Student: The target is an MBL fold metallo-hydrolase from Lachnospiraceae: MNLEIKQFTWDVVDSNSWLVVEDGHGLLVDAVDSQDLFDTIAVLKDLIVIVTHCHFDHIVGLNKIRELRSDVKAISTEKCSEYLGNVHRNMSAIATTFVSFYDGEVKRNVKIEPFTCEKADDTFDVIKEFEWYGHKVVLEAVYGHGDDGLLVILDNEYLFSGDTLLGIPTVTSFPRGSTKRFWAEDVPRLRKLSKSARTVYPGHGSPGEIADMLGKIIKGRV

The starting design is a 92-residue minibinder: DKERKELLIDAGRYRIEQLEYEIRKLAKSLSKEDKKTVEETMEFLRKQFDKLVKEYRKSGENSDEAFVRAARRIIRAFRVLEEEVKEKKEKQ

Computed backbone of the complex, before any changes:
């Protein structure tokens, strides 16, 4: 087995896609708009896309990926799947405002038109487990950053966290986010995962250790 | 020092309130769903300003430039929202 994990970034707000490759088979976590990503996935034997949540910056490349590969299987939570086609829920309706806020002064001229994506091909409510070319994949729902989120746990070791666990404090104040559920539900789940999973591949920023990132969030609560 | 900080905070708040008023005026003709999204977005940006104010009030003497810079980012986001609302209104 020769597992590779590759980072691709949409440079507008530095959102990530993480591509796991095993023997030419692809498992992609989130769908950014990156030509390097599109070139890389074009030669894979097959492709599963897992959408961690519906926010525009994590799905901005999904329509292009489906155009490039008719065999793509997209997986998300049931709520995320419903939100993909809703410009208000995926936040693309006013994406330029959010890009302006997070981009700072350097990239203020970027304009994002509202967009929708097709529903996921497969969905789950709370937990989904499956085997992928000899690897164990567990998808678990989370609720703090948005009510539609998921975590991807690969081989009980690698965590693809979307925007639930980052190198910076988690934003829970967006519409459909919940600070209460983040602390009551997501943080305890992450604490349990920290006992076995080591490396976090976040929706923004560089990989890190779950204990370090989670520790910063817990310490900064007060 | 506290009087100076409060003057800067009030200037930022006043500018934000002006923008909120103009955005709501423009948004009157939008769909119910679009109006709700605009209001939710303004609430998010206002919360960022409130957080910035709390941090500024606690900060030391040399924090004015950082506050002004951060407040300008928030105000710019409101102005971009205003332009997006104008575009939506024109497309109806």
């Amino acid at each position: 087995m020769n597992l590779e994990i590759k980072q691709f970034t949409w440079d507008v707000v530095d959102s990530n896609s993480w591509l796991v490759v095993e023997d030419g088979h692809g498992l992609l976590v989130d769908a950014v708009d990156s030509q390097d990503l599109f070139d890389t996935i074009a030669v894979l034997k097959d492709l599963i896309v897992i959408v961690t949540h519906c926010h525009f910056d994590h799905i901005v490349g999904l329509n292009k990926i489906r155009e490039l590969r008719s065999d793509v299987k997209a997986i998300s939570t049931e709520k995320c799947s419903e939100y993909l086609g809703n410009v208000h829920r995926n936040m693309s309706a006013i994406a330029t405002t959010f890009v302006s806020f997070y981009d700072g002064e350097v990239k203020r001229n970027v304009k994002i038109e509202p967009f929708t994506c097709e529903k996921a091909d497969d969905t789950f409510d709370v937990i989904k487990e499956f085997e992928w070319y000899g690897h164990k994949v567990v998808l678990e729902a989370v609720y703090g950053h948005g009510d539609d989120g998921l975590l991807v746990i690969l081989d009980n070791e690698y965590l693809f966290s979307g925007d639930t666990l980052l190198g910076i404090p988690t934003v829970t104040s967006f519409p459909r986010g919940s600070t209460k559920r983040f602390w009551a539900e997501d943080v305890p789940r992450l604490r349990k995962l920290s006992k076995s999973a080591r490396t976090v591949y976040p929706g923004h920023g560089s990989p890190g250790e779950i204990a370090d990132m989670l520790g910063k969030i817990i310490k900064g609560r007060v | 020092d506290k009087e100076r900080k409060e003057l800067l905070i009030d200037a930022g708040r006043y500018r934000i309130e002006q923008l909120e008023y103009e955005i709501r005026k423009l948004a009157k003709s939008l769909s119910k769903e679009d109006k709700k999204t605009v209001e939710e977005t303004m609430e998010f940006l206002r919360k960022q300003f409130d957080k910035l104010v709390k941090e500024y009030r606690k900060s030391g003497e040399n924090s004015d430039e950082a506050f002004v810079r951060a407040a300008r980012r928030i105000i710019r986001a409101f102005r971009v929202l205003e332009e997006e609302v104008k575009e939506k209104k024109e497309k109806q």

Where do they meet?

Tutor: Binder helices 2 and 3 lie against a largely helical stretch of the target that includes His88, Ile94, Thr96, Thr97, Phe98 and Phe101, and reach loop residues Ser173 to Pro175. All structures and effects here come from computational prediction, and none is confirmed by experiment.

Student: What does Q48I do to the starting design?

Tutor: Predicted binding is weaker. Gln48, on binder helix 2, rests against the target's Phe101. Isoleucine might seem a natural partner for that ring, but it branches near the backbone and has no polar tip. The mutant cannot be placed reliably on the target, so the cause stays uncertain, and Gln48 remains.

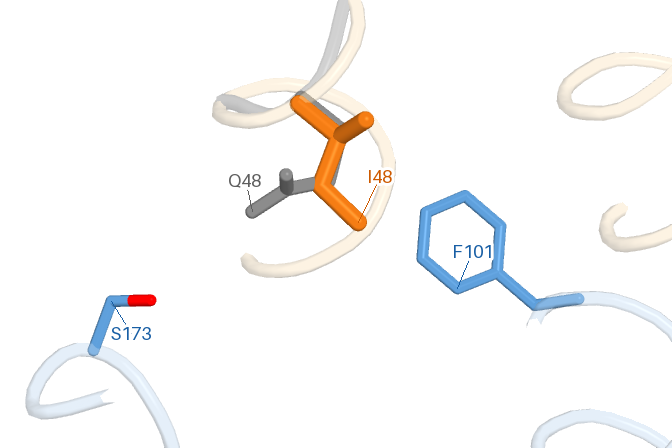
Q48I overlaid on the earlier pose near target Phe101 and Ser173, with the old side chain gray, the new one orange and target residues blue. These views use one predicted model apiece and draw its polar contacts as dashes; some don't hold up in repeat predictions, and the text doesn't count them.

Student: And E84L?

Tutor: Computed binding hardly changes. Glu84, on binder helix 3, touches the target's Ile94 and Thr96 and hydrogen-bonds to both the backbone and side chain of Thr97. Leucine cannot form those bonds and finds no lasting partner. The binder adopts another pose, so the tie does not show that the bonds are dispensable in the original one. Glu84 stays.

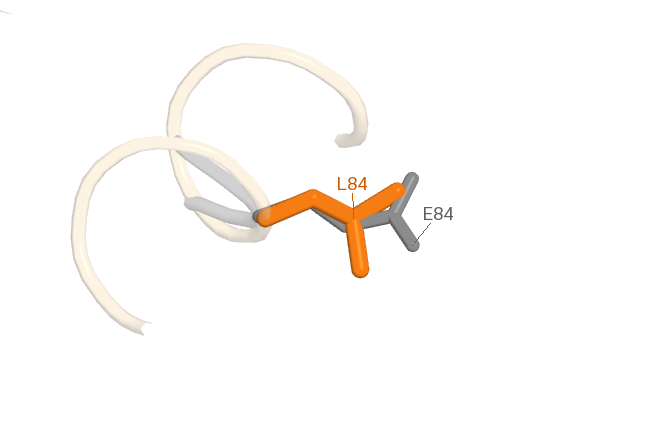
E84L with the old binder laid onto the new pose, and no target residue close enough to draw.

Student: How does R76Q fare?

Tutor: The calculation finds little difference. Arg76, on binder helix 3, hydrogen-bonds to the target's Ser100 but sits near the similarly charged Arg108. Glutamine only grazes Ser100, and binder Arg73 loses its bond to the backbone of target Phe101. Relief from repulsion may offset the lost bonds. The mutation is not kept.

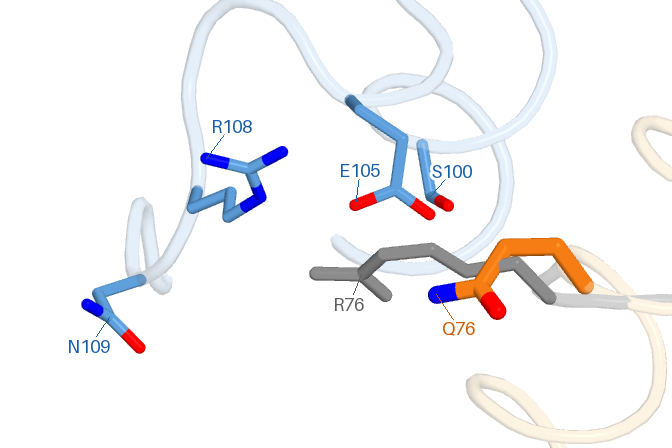
R76Q beside target Ser100, Glu105, Arg108 and Asn109.

Student: What about E84Q?

Tutor: It is predicted to diminish binding. Glutamine keeps glutamate's shape but swaps a charged acceptor oxygen for a donor group, which might suit the bonds to target Thr97 less well. No dependable pose emerges to check this, and leucine ties without any such bonds, so that idea can apply only to the original pose. Glu84 stays.

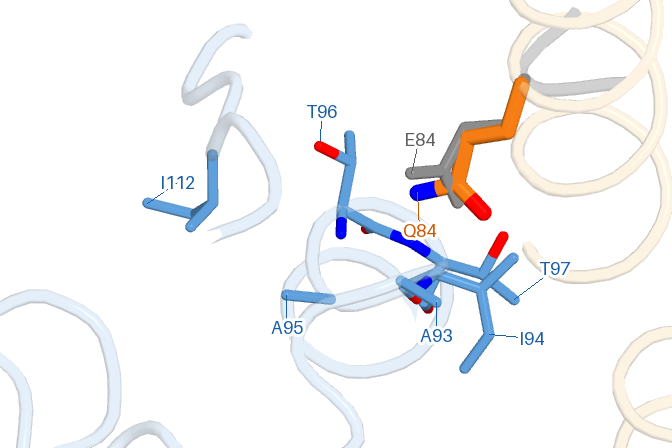
E84Q overlaid on the earlier pose, with target Ala93 to Thr97 and Ile112.

Student: What happens with D34E?

Tutor: Predicted binding is far weaker. Asp34, on binder helix 2, lies against the target's His88 and hydrogen-bonds to it. Glutamate carries the same charge one carbon farther out, so reach may matter here, although the mutant's placement is too uncertain to show it. Asp34 is retained.

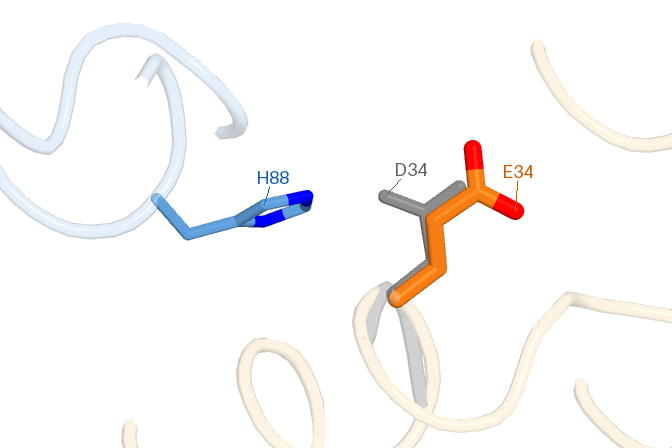
D34E overlaid on the earlier pose beside target His88.

Student: Suppose T41I and Q48H are combined?

Tutor: The pair is disfavored by the calculation. On binder helix 2, Thr41 nestles against the target's Ile94 and Phe98, while Gln48 meets Phe101. Isoleucine adds bulk and removes a hydroxyl, and histidine replaces a flexible amide with a ring. With no trustworthy pose and two mutations at once, neither can be singled out. Both are dropped.

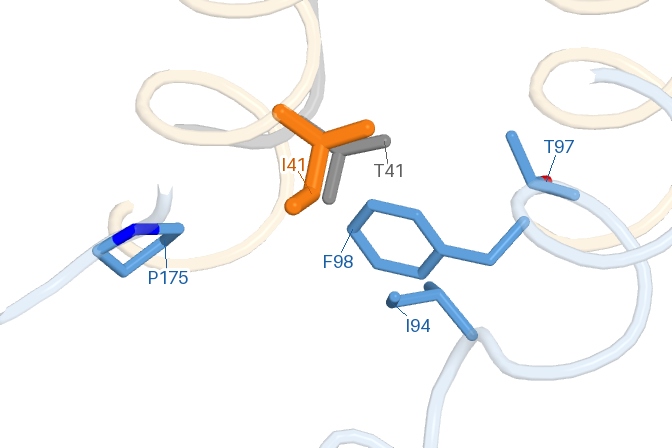
T41I among target Ile94, Thr97, Phe98 and Pro175.

Student: And R76W together with V80L?

Tutor: Predicted binding is about the same. Both sit on binder helix 3. Tryptophan trades Arg76's bond to target Ser100 for contact with Gly104 and Glu105. Val80 fits against the target's Thr96, Thr97 and Ser100, but the longer leucine has no consistent partner. The binder settles into a different pose with no net gain, and neither mutation is kept.

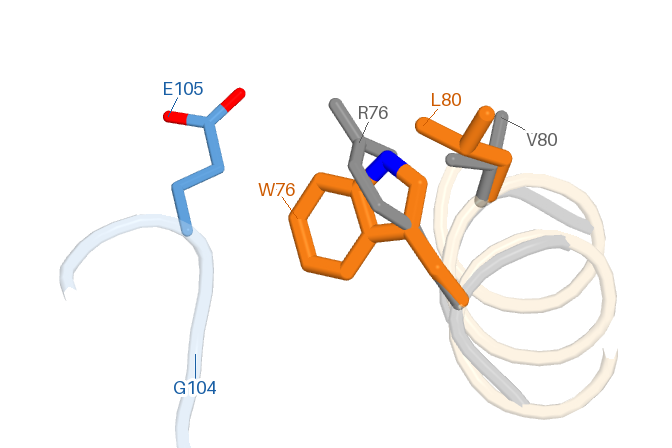
R76W and V80L with the old binder laid onto the new pose, near target Gly104 and Glu105.

Student: What does L45F do?

Tutor: Predicted binding is stronger. Leu45, on binder helix 2, touches only Phe101 of the target, whereas phenylalanine reaches Thr97, Phe98 and Phe101. The broad ring probably fills this aromatic patch more completely. That seems to outweigh some losses nearby: binder Phe44 and Gln48 come away from Phe101, and binder Leu81 from target Ile94. This mutant becomes the working design.

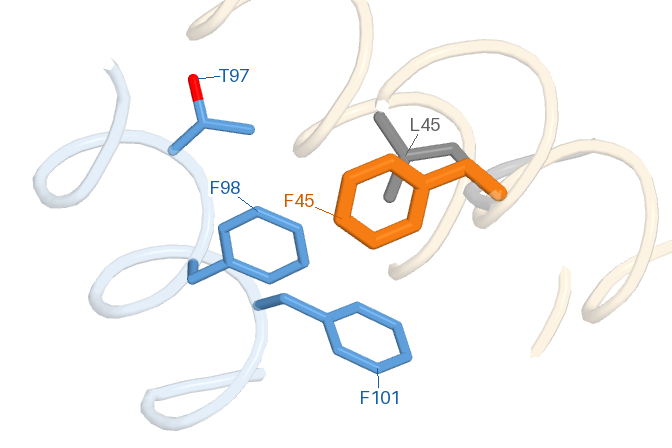
L45F against target Thr97, Phe98 and Phe101.

Student: How about R73N with E84S?

Tutor: Computed binding goes down. On binder helix 3, Arg73 lies along the target's Phe101 and Gly104 and bonds to the Phe101 backbone, while Glu84 bonds to Thr96 and Thr97. Asparagine and serine are polar too, but perhaps too short to span those gaps. Neither holds on to the target, and the pose changes. Their separate effects are unknown, and both are discarded.

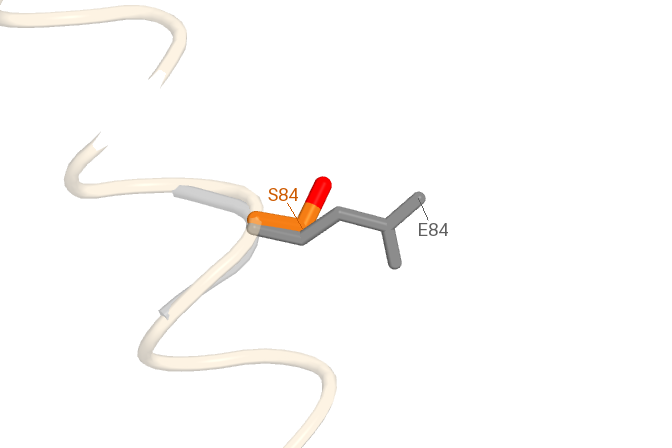
E84S with the old binder laid onto the new pose, and no target residue within drawing range.

Student: What comes of K58R plus N62D?

Tutor: This mutant is favored by the calculation. Neither binder position, 58 on helix 2 or 62 in the following loop, has a lasting target contact before or after. Elsewhere, binder Arg73 now touches target Asp103, and binder Ile74 meets Phe101. The effect is presumably indirect and cannot be assigned to either mutation alone. Both join the working design.

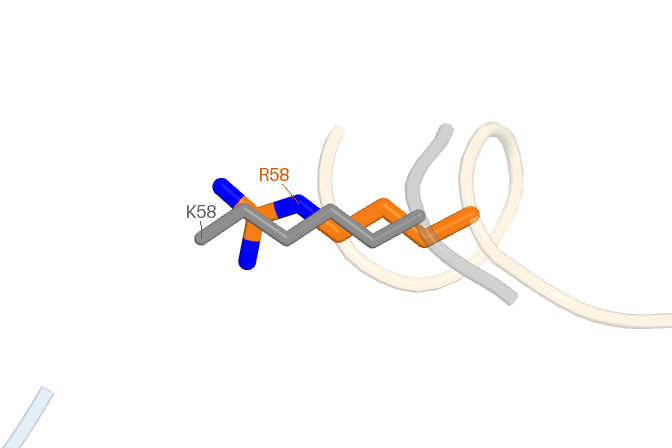
K58R, with no target residue near enough to draw.

Student: And K54I?

Tutor: Computed binding stays about level. Position 54, on binder helix 2, keeps clear of the target as either lysine or isoleucine, so the new hydrophobic side chain has no target surface to cover. Lys54 stays.

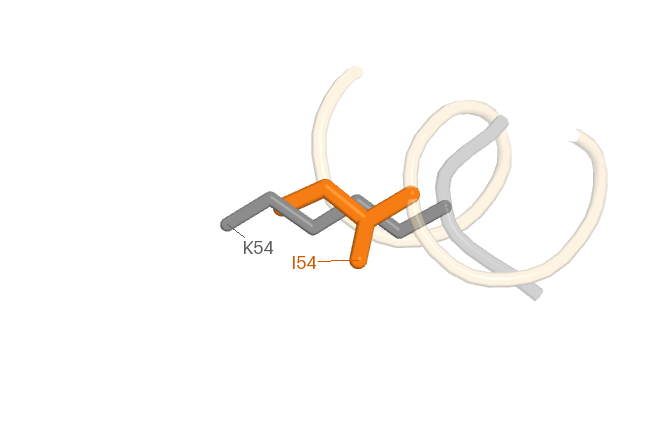
K54I, too far from the target for any of its residues to be drawn.

Student: What is the effect of Q18D?

Tutor: It is predicted to boost binding. Position 18 is on binder helix 1, and neither glutamine nor aspartate engages the target. The recently gained contacts, binder Arg73 with target Asp103 and binder Ile74 with target Phe101, actually fade. The added negative charge might act on the binder's own fold, but the contacts do not explain the gain. Asp18 enters the working design.

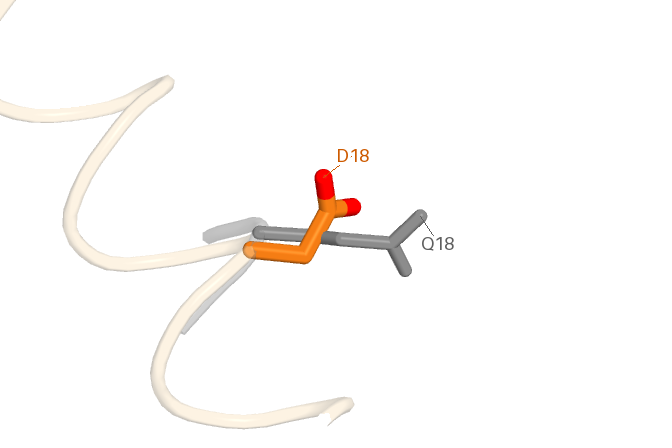
Q18D, with no target residue close enough to show.

Student: What about E40L with R58K?

Tutor: Predicted binding weakens. On binder helix 2, leucine touches the target's Pro175 just as Glu40 does, so it sheds a charge without finding a new partner. Position 58 returns to lysine and remains out of contact. Binder Lys36 even moves away from the like charge of target Arg89, so the contacts offer no clear cause. The working design keeps Glu40 and Arg58.

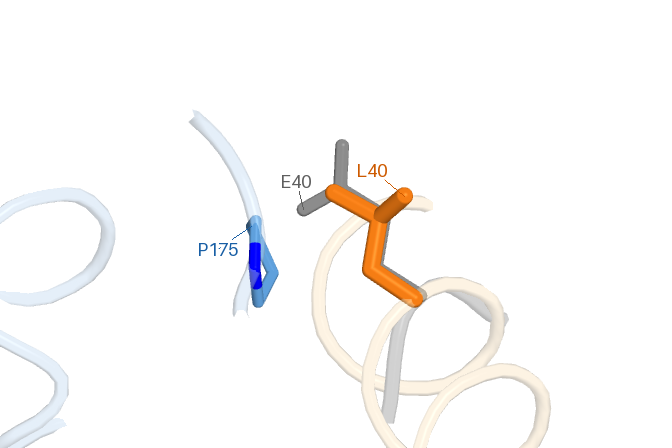
E40L beside target Pro175.

Student: How do D34K and I74V fare together?

Tutor: Computed binding drops sharply. In the working design, binder Asp34 only brushes target His88, and binder Ile74, on helix 3, only brushes Phe101. Lysine lengthens the first side chain and reverses its charge, while valine trims the second. No reliable pose results. Given D34E, position 34 is a suspect, though I74V may contribute. Neither is kept.

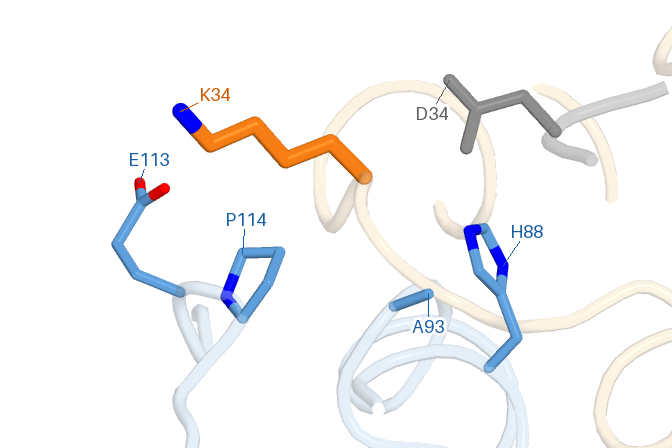
D34K overlaid on the earlier pose, with target His88, Ala93, Glu113 and Pro114.

Student: And D34Q with R76M?

Tutor: The calculation strongly disfavors them. Glutamine makes binder position 34 longer and neutral beside target His88. Binder Arg76 now hydrogen-bonds to the backbone of target Gly104, which methionine cannot replicate. The pose is again uncertain. Earlier mutants at 76 tie, while every mutant at 34 falls steeply, which points toward losing Asp34 without isolating it. Both are dropped.

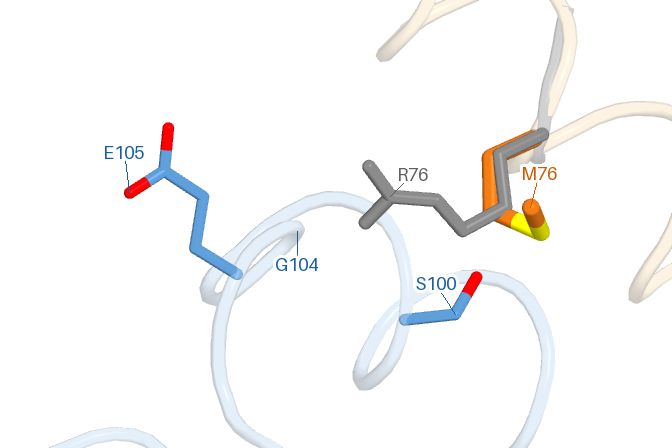
R76M overlaid on the earlier pose near target Ser100, Gly104 and Glu105.

Student: Which design is best overall?

Tutor: The one carrying Q18D, L45F, K58R and N62D. Its predicted binding is far stronger than the starting design's, and its interface is modelled with confidence. Its sequence is: DKERKELLIDAGRYRIEDLEYEIRKLAKSLSKEDKKTVEETMEFFRKQFDKLVKEYRRSGEDSDEAFVRAARRIIRAFRVLEEEVKEKKEKQ

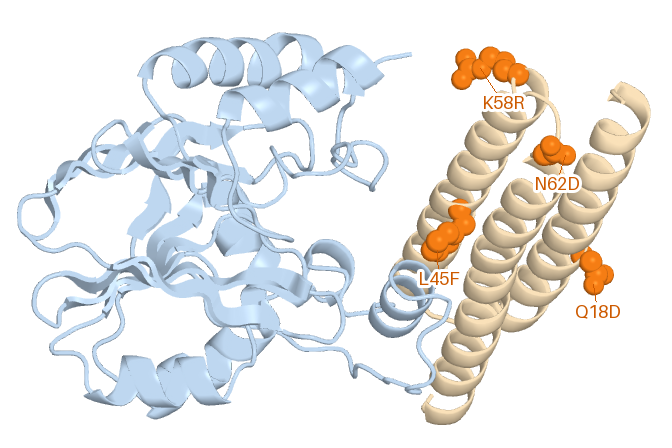
The final complex, with the target pale blue, the binder pale orange and the side chains changed by Q18D, L45F, K58R and N62D as orange spheres.

Student: So what does this target want from a binder?

Tutor: The predictions favor hydrophobic cover for the target's Ile94, Thr97, Phe98, Phe101 and Phe174. The binder supplies aromatic rings at 44 and 45, with smaller side chains around them at Thr41, Ala77, Val80 and Leu81. Phe45 is the one retained mutation that touches the target directly.

Around that core, the modelled interface uses polar side chains of suitable reach. Binder Thr37 bonds to target His88, Gln48 to Ser173 and Glu84 to Thr97, while binder Arg73, Arg76 and Lys88 bond to the target's backbone. Binder Arg69, Glu87 and Lys91 form salt bridges with target Glu105, Lys111 and Glu113, respectively.

The calculation also favors Asp18 and the pairing of Arg58 with Asp62 on the binder, for reasons the contacts leave open. It argues against replacing Asp34 with the longer side chains tried, despite its slight final contact, against swapping out Gln48, and against shortening Arg73 and Glu84 together. Added hydrophobicity brings a predicted gain only at 45, where the ring meets the target's own aromatic patch.